Substitutions in an antibody Fv against CsoR

The target is the copper-sensing transcriptional repressor CsoR from Actinomycetota.

Target sequence: MDIPQSELADVIKRLKRVEGQIGGIVRMIEDGRDCSAVVTQLAAASKALSKAGFAVVSTGMRYCSTSEDGKARELDLRELERLFLSLA

Starting heavy (HC) and light (LC) chains, each numbered sequentially: VH: QVQLQESGPGLVKPSQTLSLTCTVSGYSITSGRSWNWIRQHPGKGLEWIGYIAGSGSTHYNPSLKSRVTISRDTSKNQFSLKLSSVTAADTAVYYCARYQDKNWYWGQGTLVTVSS VL: DVVMTQSPLSLPVTLGQPASISCRSSQSLSNDDGTSMLEWFQQRPGQSPRLLIYGASNRASGVPDRFSGSGSGTDFTLKISRVEAEDVGVYYCYQPVFDPPTFGQGTKLEIK

Predicted starting complex, target first:
């Protein structure tokens, strides 16, 4: 599956945001911030990462829907479905 | 109760290494907490440089990472900043600082001027 | 980096009148449980910064109740209900959520 870089720009932006958020969590732990604040930020980062993964799958589904080869399209969509379910 | 005091040269020539020390009293720097360097540019805002944790691990602002080293001397209860290859853009008031119990403790700040 | 944008950058205020400072972040600092990780600092002339507000709306120890913080998402506000002479200085917003942590440009509060 060859998805153009322009279709993945938003995904990369989401992933870079998550990277910054994880760095912030490490710093919060080393600062000795409240356990509840750390756990809250961990939950937020986990949710943001899942959203980025969904964006990858969603982008892939849109790109595959333009394929004119029905058998290749069907195999790709099954793989995307499997990947989508792995994010749950 | 924790007190922080910056020390070091106030004037550094371009291309040299800026070196500052923060002396800590009232608390051990080997605790599980972070010890920060933050600078304030003339007429501009504050910029976080990095920290050294009680464990000795370090974390730096990506924008400065290639030029920054933060280290400590546990026998003197001090931690230090080295910033290499300085330019006029590194002229700033340098603070050491620590977060503890929903508060921030700052040193008094020391002005470092980078000039020929 | 998360950009923190303050307005106004200069704030002349008459003694006894309210003051309001805005801070906008380039990314949300709020969580689903309604908490926000946004801090405000005060720097009086010739002094080091001092924490005023943590968690967007909680006063740090020793901060007078004329200071209050509010906001969520990307938009936050620091208010002073009645400005006193000792409130002169520069005010910074700060986010500790994303690495690197970042400050706003500062707002200089002056008595006119």
């Amino acid at each position: 599956m060859d998805i153009p870089q322009s279709e993945l720009a938003d995904v990369i932006k989401r992933l870079k945001r998550v990277e910054g958020q994880i760095g912030g969590i490490v710093r919060m732990i080393e600062d000795g911030r409240d356990c509840s604040a750390v756990v809250t930020q961990l939950a937020a980062a986990s949710k943001a990462l899942s959203k980025a993964g969904f964006a990858v799958v969603s982008t892939g589904m849109r790109y595959c829907s333009t394929s004119e080869d029905g058998k290749a399209r069907e195999l790709d969509l099954r793989e995307l479905e499997r990947l989508f379910l792995s994010l749950a | 109760q924790v007190q922080l005091q910056e020390s070091g040269p106030g004037l550094v020539k371009p291309s040299q290494t800026l070196s500052l020390t923060c002396t800590v009293s009232g608390y051990s720097i080997t605790s599980g907490r972070s010890w920060n360097w933050i600078r304030q540019h003339p007429g501009k805002g504050l910029e976080w440089i990095g920290y050294i944790a009680g464990s000795g691990s370090t974390h730096y602002n990506p924008s400065l990472k290639s030029r920054v080293t933060i280290s400590r001397d546990t026998s003197k209860n001090q931690f230090s900043l080295k910033l290499s290859s300085v330019t006029a853009a590194d002229t700033a008031v340098y603070y050491c600082a620590r977060y503890q119990d929903k508060n921030w403790y700052w040193g008094q700040g020391t002005l470092v001027t980078v000039s020929s | 980096d998360v950009v923190m944008t303050q307005s106004p950058l200069s704030l002349p205020v008459t003694l006894g009148q309210p003051a309001s400072i805005s801070c906008r972040s380039s990314q949300s600092l709020s969580n689903d449980d309604g908490t926000s990780m946004l801090e405000w600092f005060q720097q009086r002339p010739g002094q080091s910064p001092r924490l005023l507000i943590y968690g967007a709306s909680n006063r740090a120890s020793g901060v007078p109740d004329r200071f209050s913080g509010s906001g969520s998402g990307t938009d936050f506000t620091l208010k002073i209900s009645r400005v006193e002479a000792e409130d002169v200085g520069v005010y910074y917003c700060y986010q500790p959520v994303f690495d690197p942590p970042t400050f706003g440009q500062g707002t200089k509060l002056e008595i006119k």

The structures and binding effects below, however plausible, are computed predictions rather than measurements.

1. Problem: What does HC W104→F + LC P96→Y do to the starting baseline? Solution: Predicted affinity is about the same, so the baseline stays. HC position 104 remains peripheral. LC Y96 reaches target M28 and hydrogen-bonds to target R33, but loses proline's backbone bond to target R27, while LC M37 leaves target M28. Gains and losses may cancel.

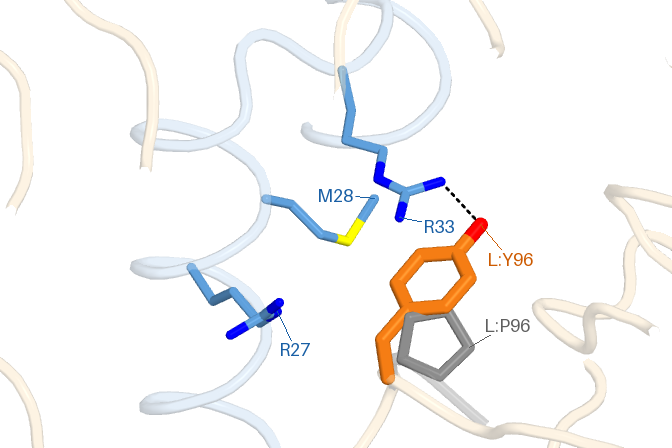
LC P96→Y beside target R27, M28 and R33, with the old side chain gray, the new one orange and target residues blue. Only one of the repeated predictions is pictured each time, with dashes for its possible hydrogen bonds; the text follows the consensus of the predictions, so the two can differ.

2. Problem: How does HC R33→G + HC S34→M fare in CDR-H1? Solution: This candidate is expected to be a weaker binder and is dropped. HC R33 only grazes the target, whereas HC S34 hydrogen-bonds to target E30 and D31. Methionine may fit that polar spot poorly, but no reliable pose emerges, and neither substitution is tested alone.

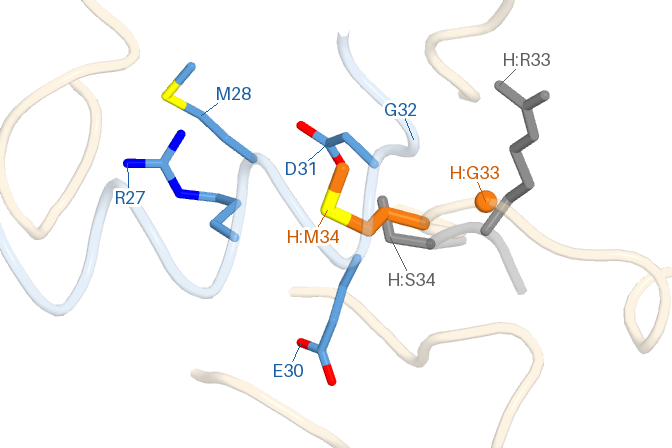
HC R33→G + HC S34→M laid onto the baseline pose, near target E30, D31 and G32.

3. Problem: What follows from HC R33→H + LC V97→F? Solution: Predicted affinity increases greatly, and both substitutions enter the baseline. HC H33 hydrogen-bonds to the backbone of target D31. In CDR-L3, where valine hardly reaches the target, LC F97 lies against target Q21, G24, I25, M28 and Q41. Its ring plausibly fills the space over the helix's glycine, though this pair alone cannot apportion the credit.

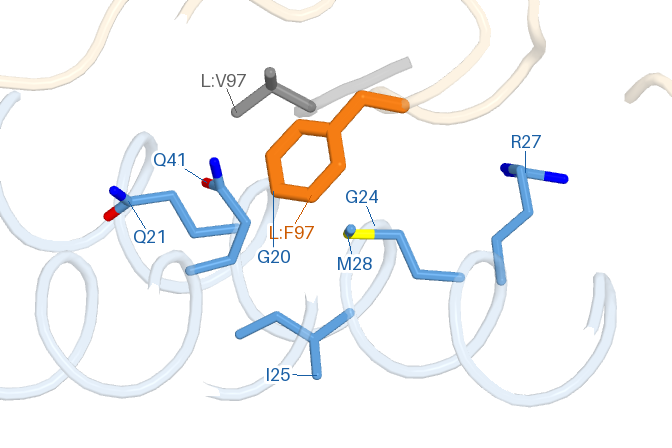
LC V97→F among target Q21, G24, I25, M28 and Q41.

4. Problem: How does LC M37→Q + LC F97→Q compare? Solution: It is predicted to bind more weakly and is set aside. LC Q37 still meets target M28, but LC Q97 trades the ring's broad footprint for contact and a hydrogen bond with target Q41 alone. Lost nonpolar burial is a likely cost.

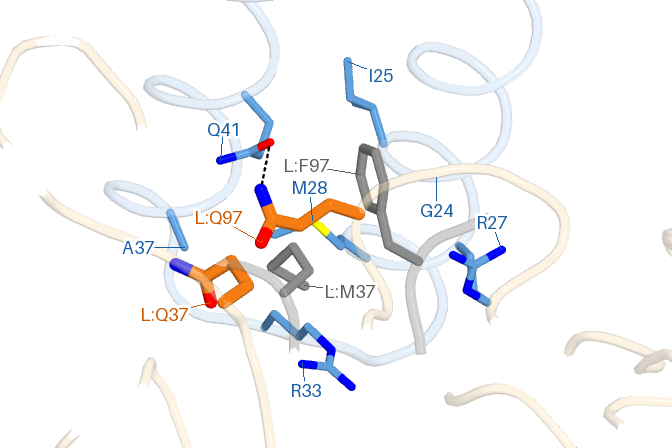
LC M37→Q + LC F97→Q near target I25, M28 and Q41.

5. Problem: What is the effect of HC S55→T + LC F98→M? Solution: Predicted affinity decreases, and the baseline stands. Either residue at HC position 55 merely brushes target E30. LC M98 keeps contact with target G20 but exchanges Q21 for R17, and neighboring LC F97 loses target G24, I25 and M28. The trouble therefore seems to lie in CDR-L3.

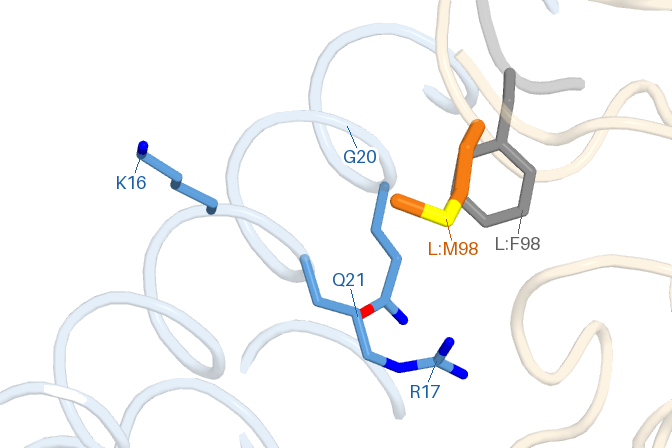
LC F98→M beside target R17, G20 and Q21.

6. Problem: What happens with LC F97→T? Solution: The candidate is inferior by the score, so phenylalanine stays. Threonine, much like the original valine, only skims the patch around target G24. A short, branched side chain apparently cannot reach the surface that the ring covers.

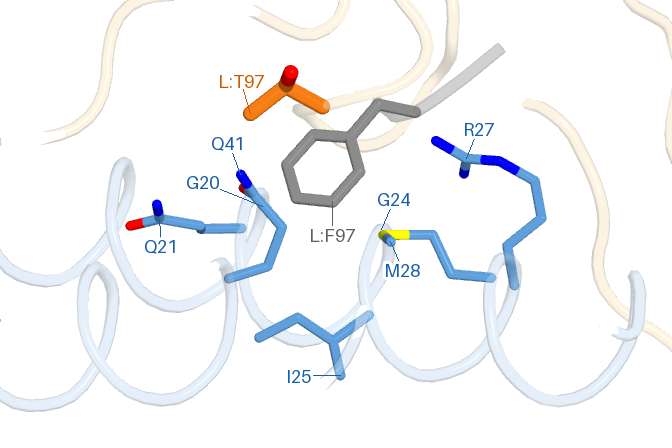
LC F97→T facing target G24, I25, M28 and Q41.

7. Problem: How does LC D32→I fare in CDR-L1? Solution: It is expected to be a far weaker binder and is discarded. The aspartate forms salt bridges with target K47 and K51, which uncharged isoleucine cannot do. That loss is the probable cause, although the candidate's pose is too uncertain to confirm it.

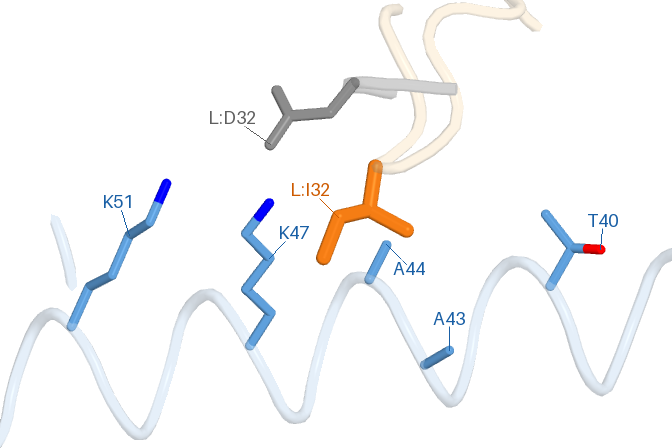
LC D32→I laid onto the baseline pose, near target A44, K47 and K51.

8. Problem: What does the reversal HC H33→R do? Solution: Predicted affinity decreases, so histidine is retained. Arginine gives up the hydrogen bond to the backbone of target D31 and sits loosely by target E30 to G32. This isolates a contribution from the histidine introduced in candidate 3.

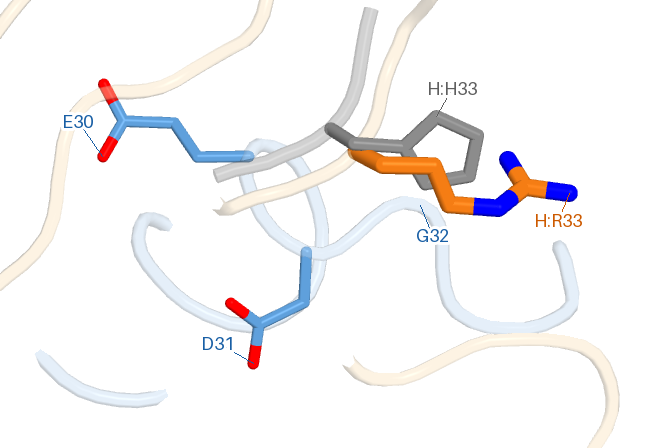
HC H33→R beside target E30, D31 and G32.

9. Problem: What comes of LC T35→I in CDR-L1? Solution: The candidate is predicted to bind more tightly and becomes the baseline. Both residues make only glancing contact with target T40 and Q41, so direct contacts do not explain the gain. A backbone hydrogen bond appears between LC S30 and target R17, perhaps reflecting a small shift of the loop.

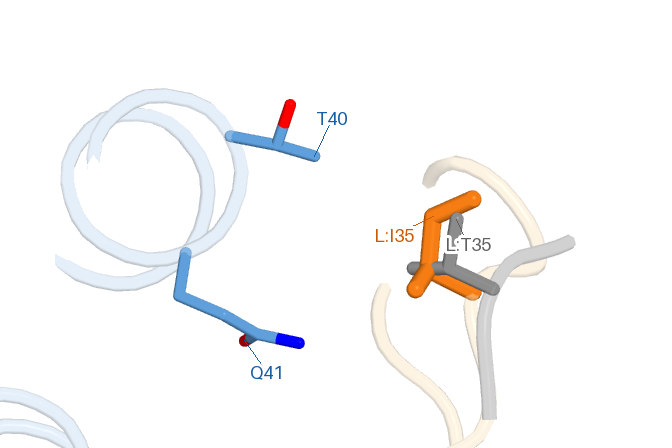
LC T35→I near target T40 and Q41.

10. Problem: How does LC D99→S in CDR-L3 compare? Solution: Predicted affinity is essentially unchanged, and aspartate stays. Serine gives up the salt bridge to target R27 and finds no lasting contact in its place. The bridge may be worth little overall, as is common when charges must shed water to pair.

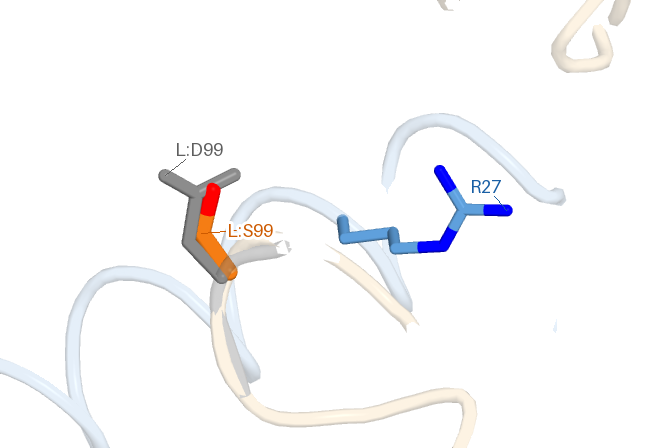
LC D99→S beside target R27.

11. Problem: What does LC F97→Q do on its own? Solution: Predicted affinity decreases sharply, and the substitution is rejected. As in candidate 4, glutamine hydrogen-bonds to target Q41 but abandons target Q21, G24, I25 and M28. A polar bond at the edge seems a poor exchange for covering this largely nonpolar patch.

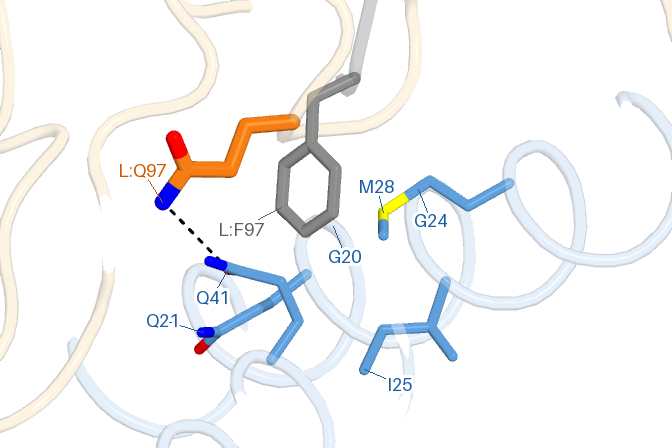
LC F97→Q among target Q21, G24, I25, M28 and Q41.

12. Problem: What results from LC S30→L + LC F98→A? Solution: The pair is predicted to bind much more weakly and is not kept. In the baseline, LC S30 bonds to target R17 through its backbone, and LC F98 rests on target G20 and Q21. Alanine is probably too small to replace the ring, but the model gives no dependable pose, and leucine may share the blame.

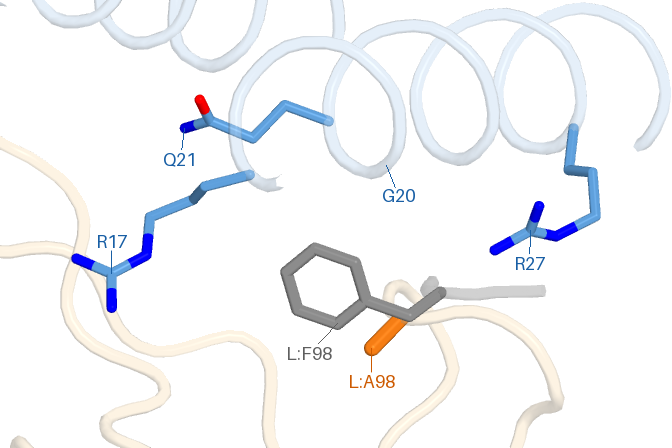
LC F98→A near target R17, G20 and Q21.

13. Problem: How does LC D99→T fare? Solution: It is about level by the score, leaving the baseline in place. Threonine replaces the salt bridge to target R27 with a hydrogen bond. Together with the serine result, this suggests that the position does not need a charge.

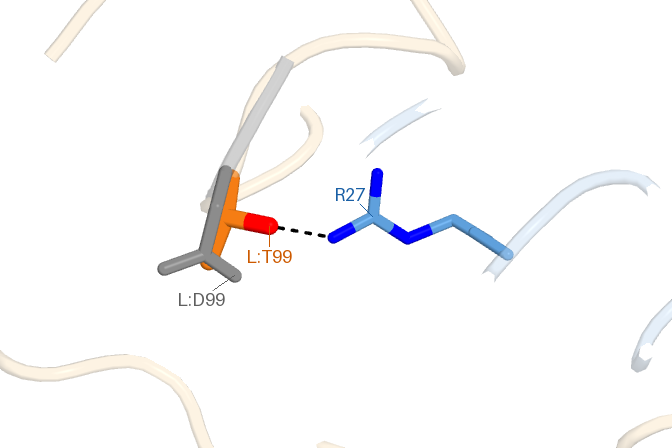
LC D99→T beside target R27.

14. Problem: What does HC H33→R do with LC I35 present? Solution: It is again expected to be a weaker binder, and histidine remains. This time arginine leans on target G32 and hydrogen-bonds to its backbone. Both reversals lose the bond to the backbone of target D31, which suggests that histidine's placement matters more than simply having a contact.

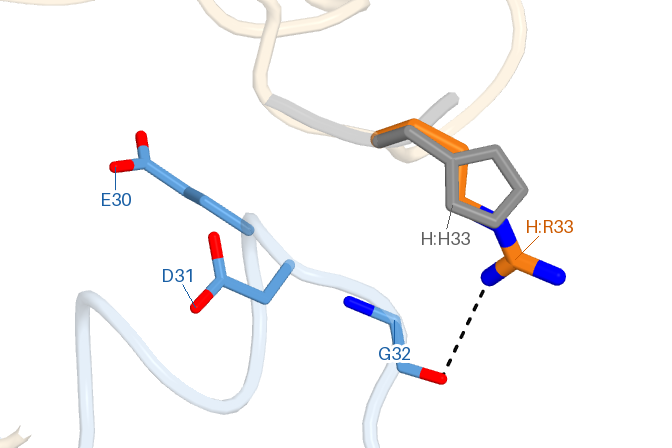
HC H33→R near target E30, D31 and G32.

15. Problem: What is the effect of HC Y99→L in CDR-H3? Solution: Predicted affinity decreases steeply, so the baseline holds. Tyrosine lies against target D31 and R33, while leucine retains only D31. HC S34 also loses its backbone bond to target E30. Aromatic rings pair well with arginine's flat, charged group, and leucine probably forfeits such an interaction.

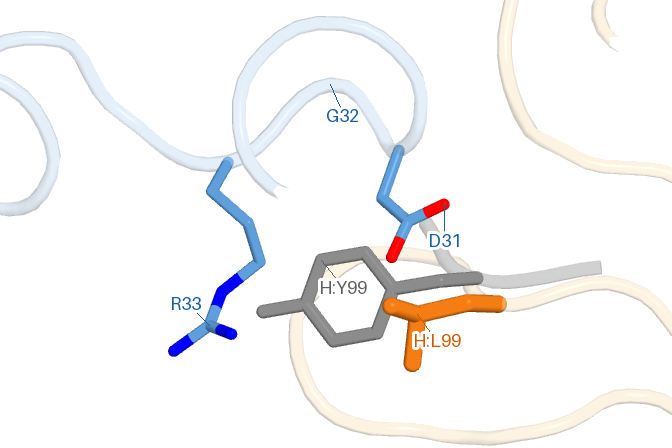
HC Y99→L facing target D31, G32 and R33.

16. Problem: What happens with LC F98→M alone? Solution: It is predicted to bind more weakly and is dropped. As in candidate 5, methionine shifts from target Q21 toward R17, and LC F97 loses target G24, I25 and M28. The repeat suggests that LC F98 helps seat its neighbor as well as covering the helix itself.

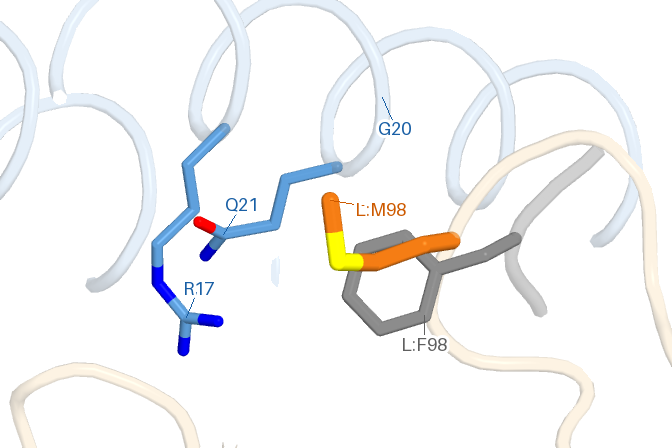
LC F98→M near target R17, G20 and Q21.

17. Problem: How does HC Y99→E + LC N31→T compare? Solution: The candidate is far inferior by the score and is set aside. It removes the ring beside target D31 and R33 and alters the residue touching target A44. Glutamate might be repelled by target D31, but no trustworthy pose is available, and the two effects cannot be separated.

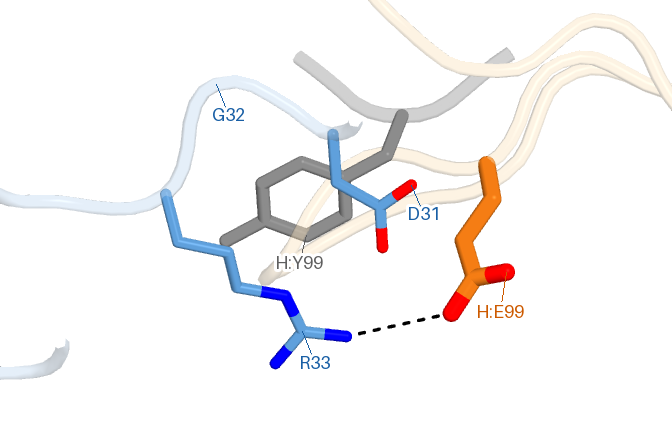
HC Y99→E beside target D31, G32 and R33.

18. Problem: What comes of HC Y99→W? Solution: It is expected to be a stronger binder and becomes the baseline. Tryptophan keeps the contact with target R33 and gives up target D31, against which HC S34 now settles. Given the leucine result, a broad aromatic face against the arginine is the likely advantage.

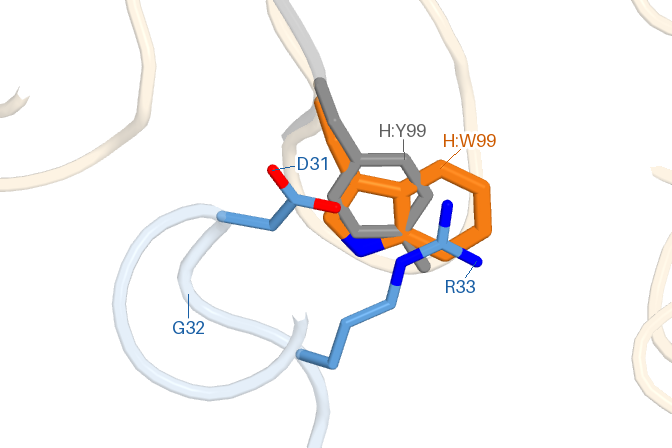
HC Y99→W facing target D31, G32 and R33.

The best design overall is candidate 18, which carries HC R33→H + HC Y99→W + LC T35→I + LC V97→F. It is predicted to bind far more tightly than the start, with moderate confidence in the modelled interface.

Final sequences: VH: QVQLQESGPGLVKPSQTLSLTCTVSGYSITSGHSWNWIRQHPGKGLEWIGYIAGSGSTHYNPSLKSRVTISRDTSKNQFSLKLSSVTAADTAVYYCARWQDKNWYWGQGTLVTVSS VL: DVVMTQSPLSLPVTLGQPASISCRSSQSLSNDDGISMLEWFQQRPGQSPRLLIYGASNRASGVPDRFSGSGSGTDFTLKISRVEAEDVGVYYCYQPFFDPPTFGQGTKLEIK

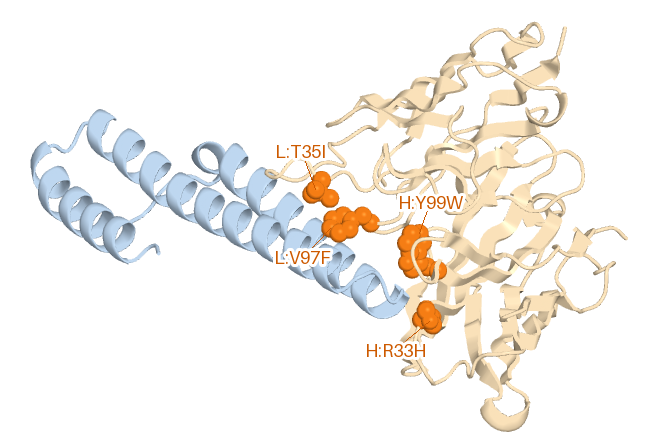
The final complex, with the target pale blue, the binder pale orange and side chains that differ from the start as orange spheres.

Against this target, the predictions favor aromatic side chains at three positions: LC F97 over target G24, I25 and M28, LC F98 on target G20 and Q21, and HC W99 against target R33. Around them, they favor HC H33 bonding to the backbone of target D31, an acidic LC D32 near target K47 and K51, and probably the small, polar HC S34. LC I35 is also preferred, for reasons the contacts leave unclear, while LC position 99 tolerates aspartate, serine or threonine. The predictions argue against replacing the three rings with smaller, flexible or polar side chains, restoring arginine at HC position 33, or putting a hydrophobic residue in place of LC D32.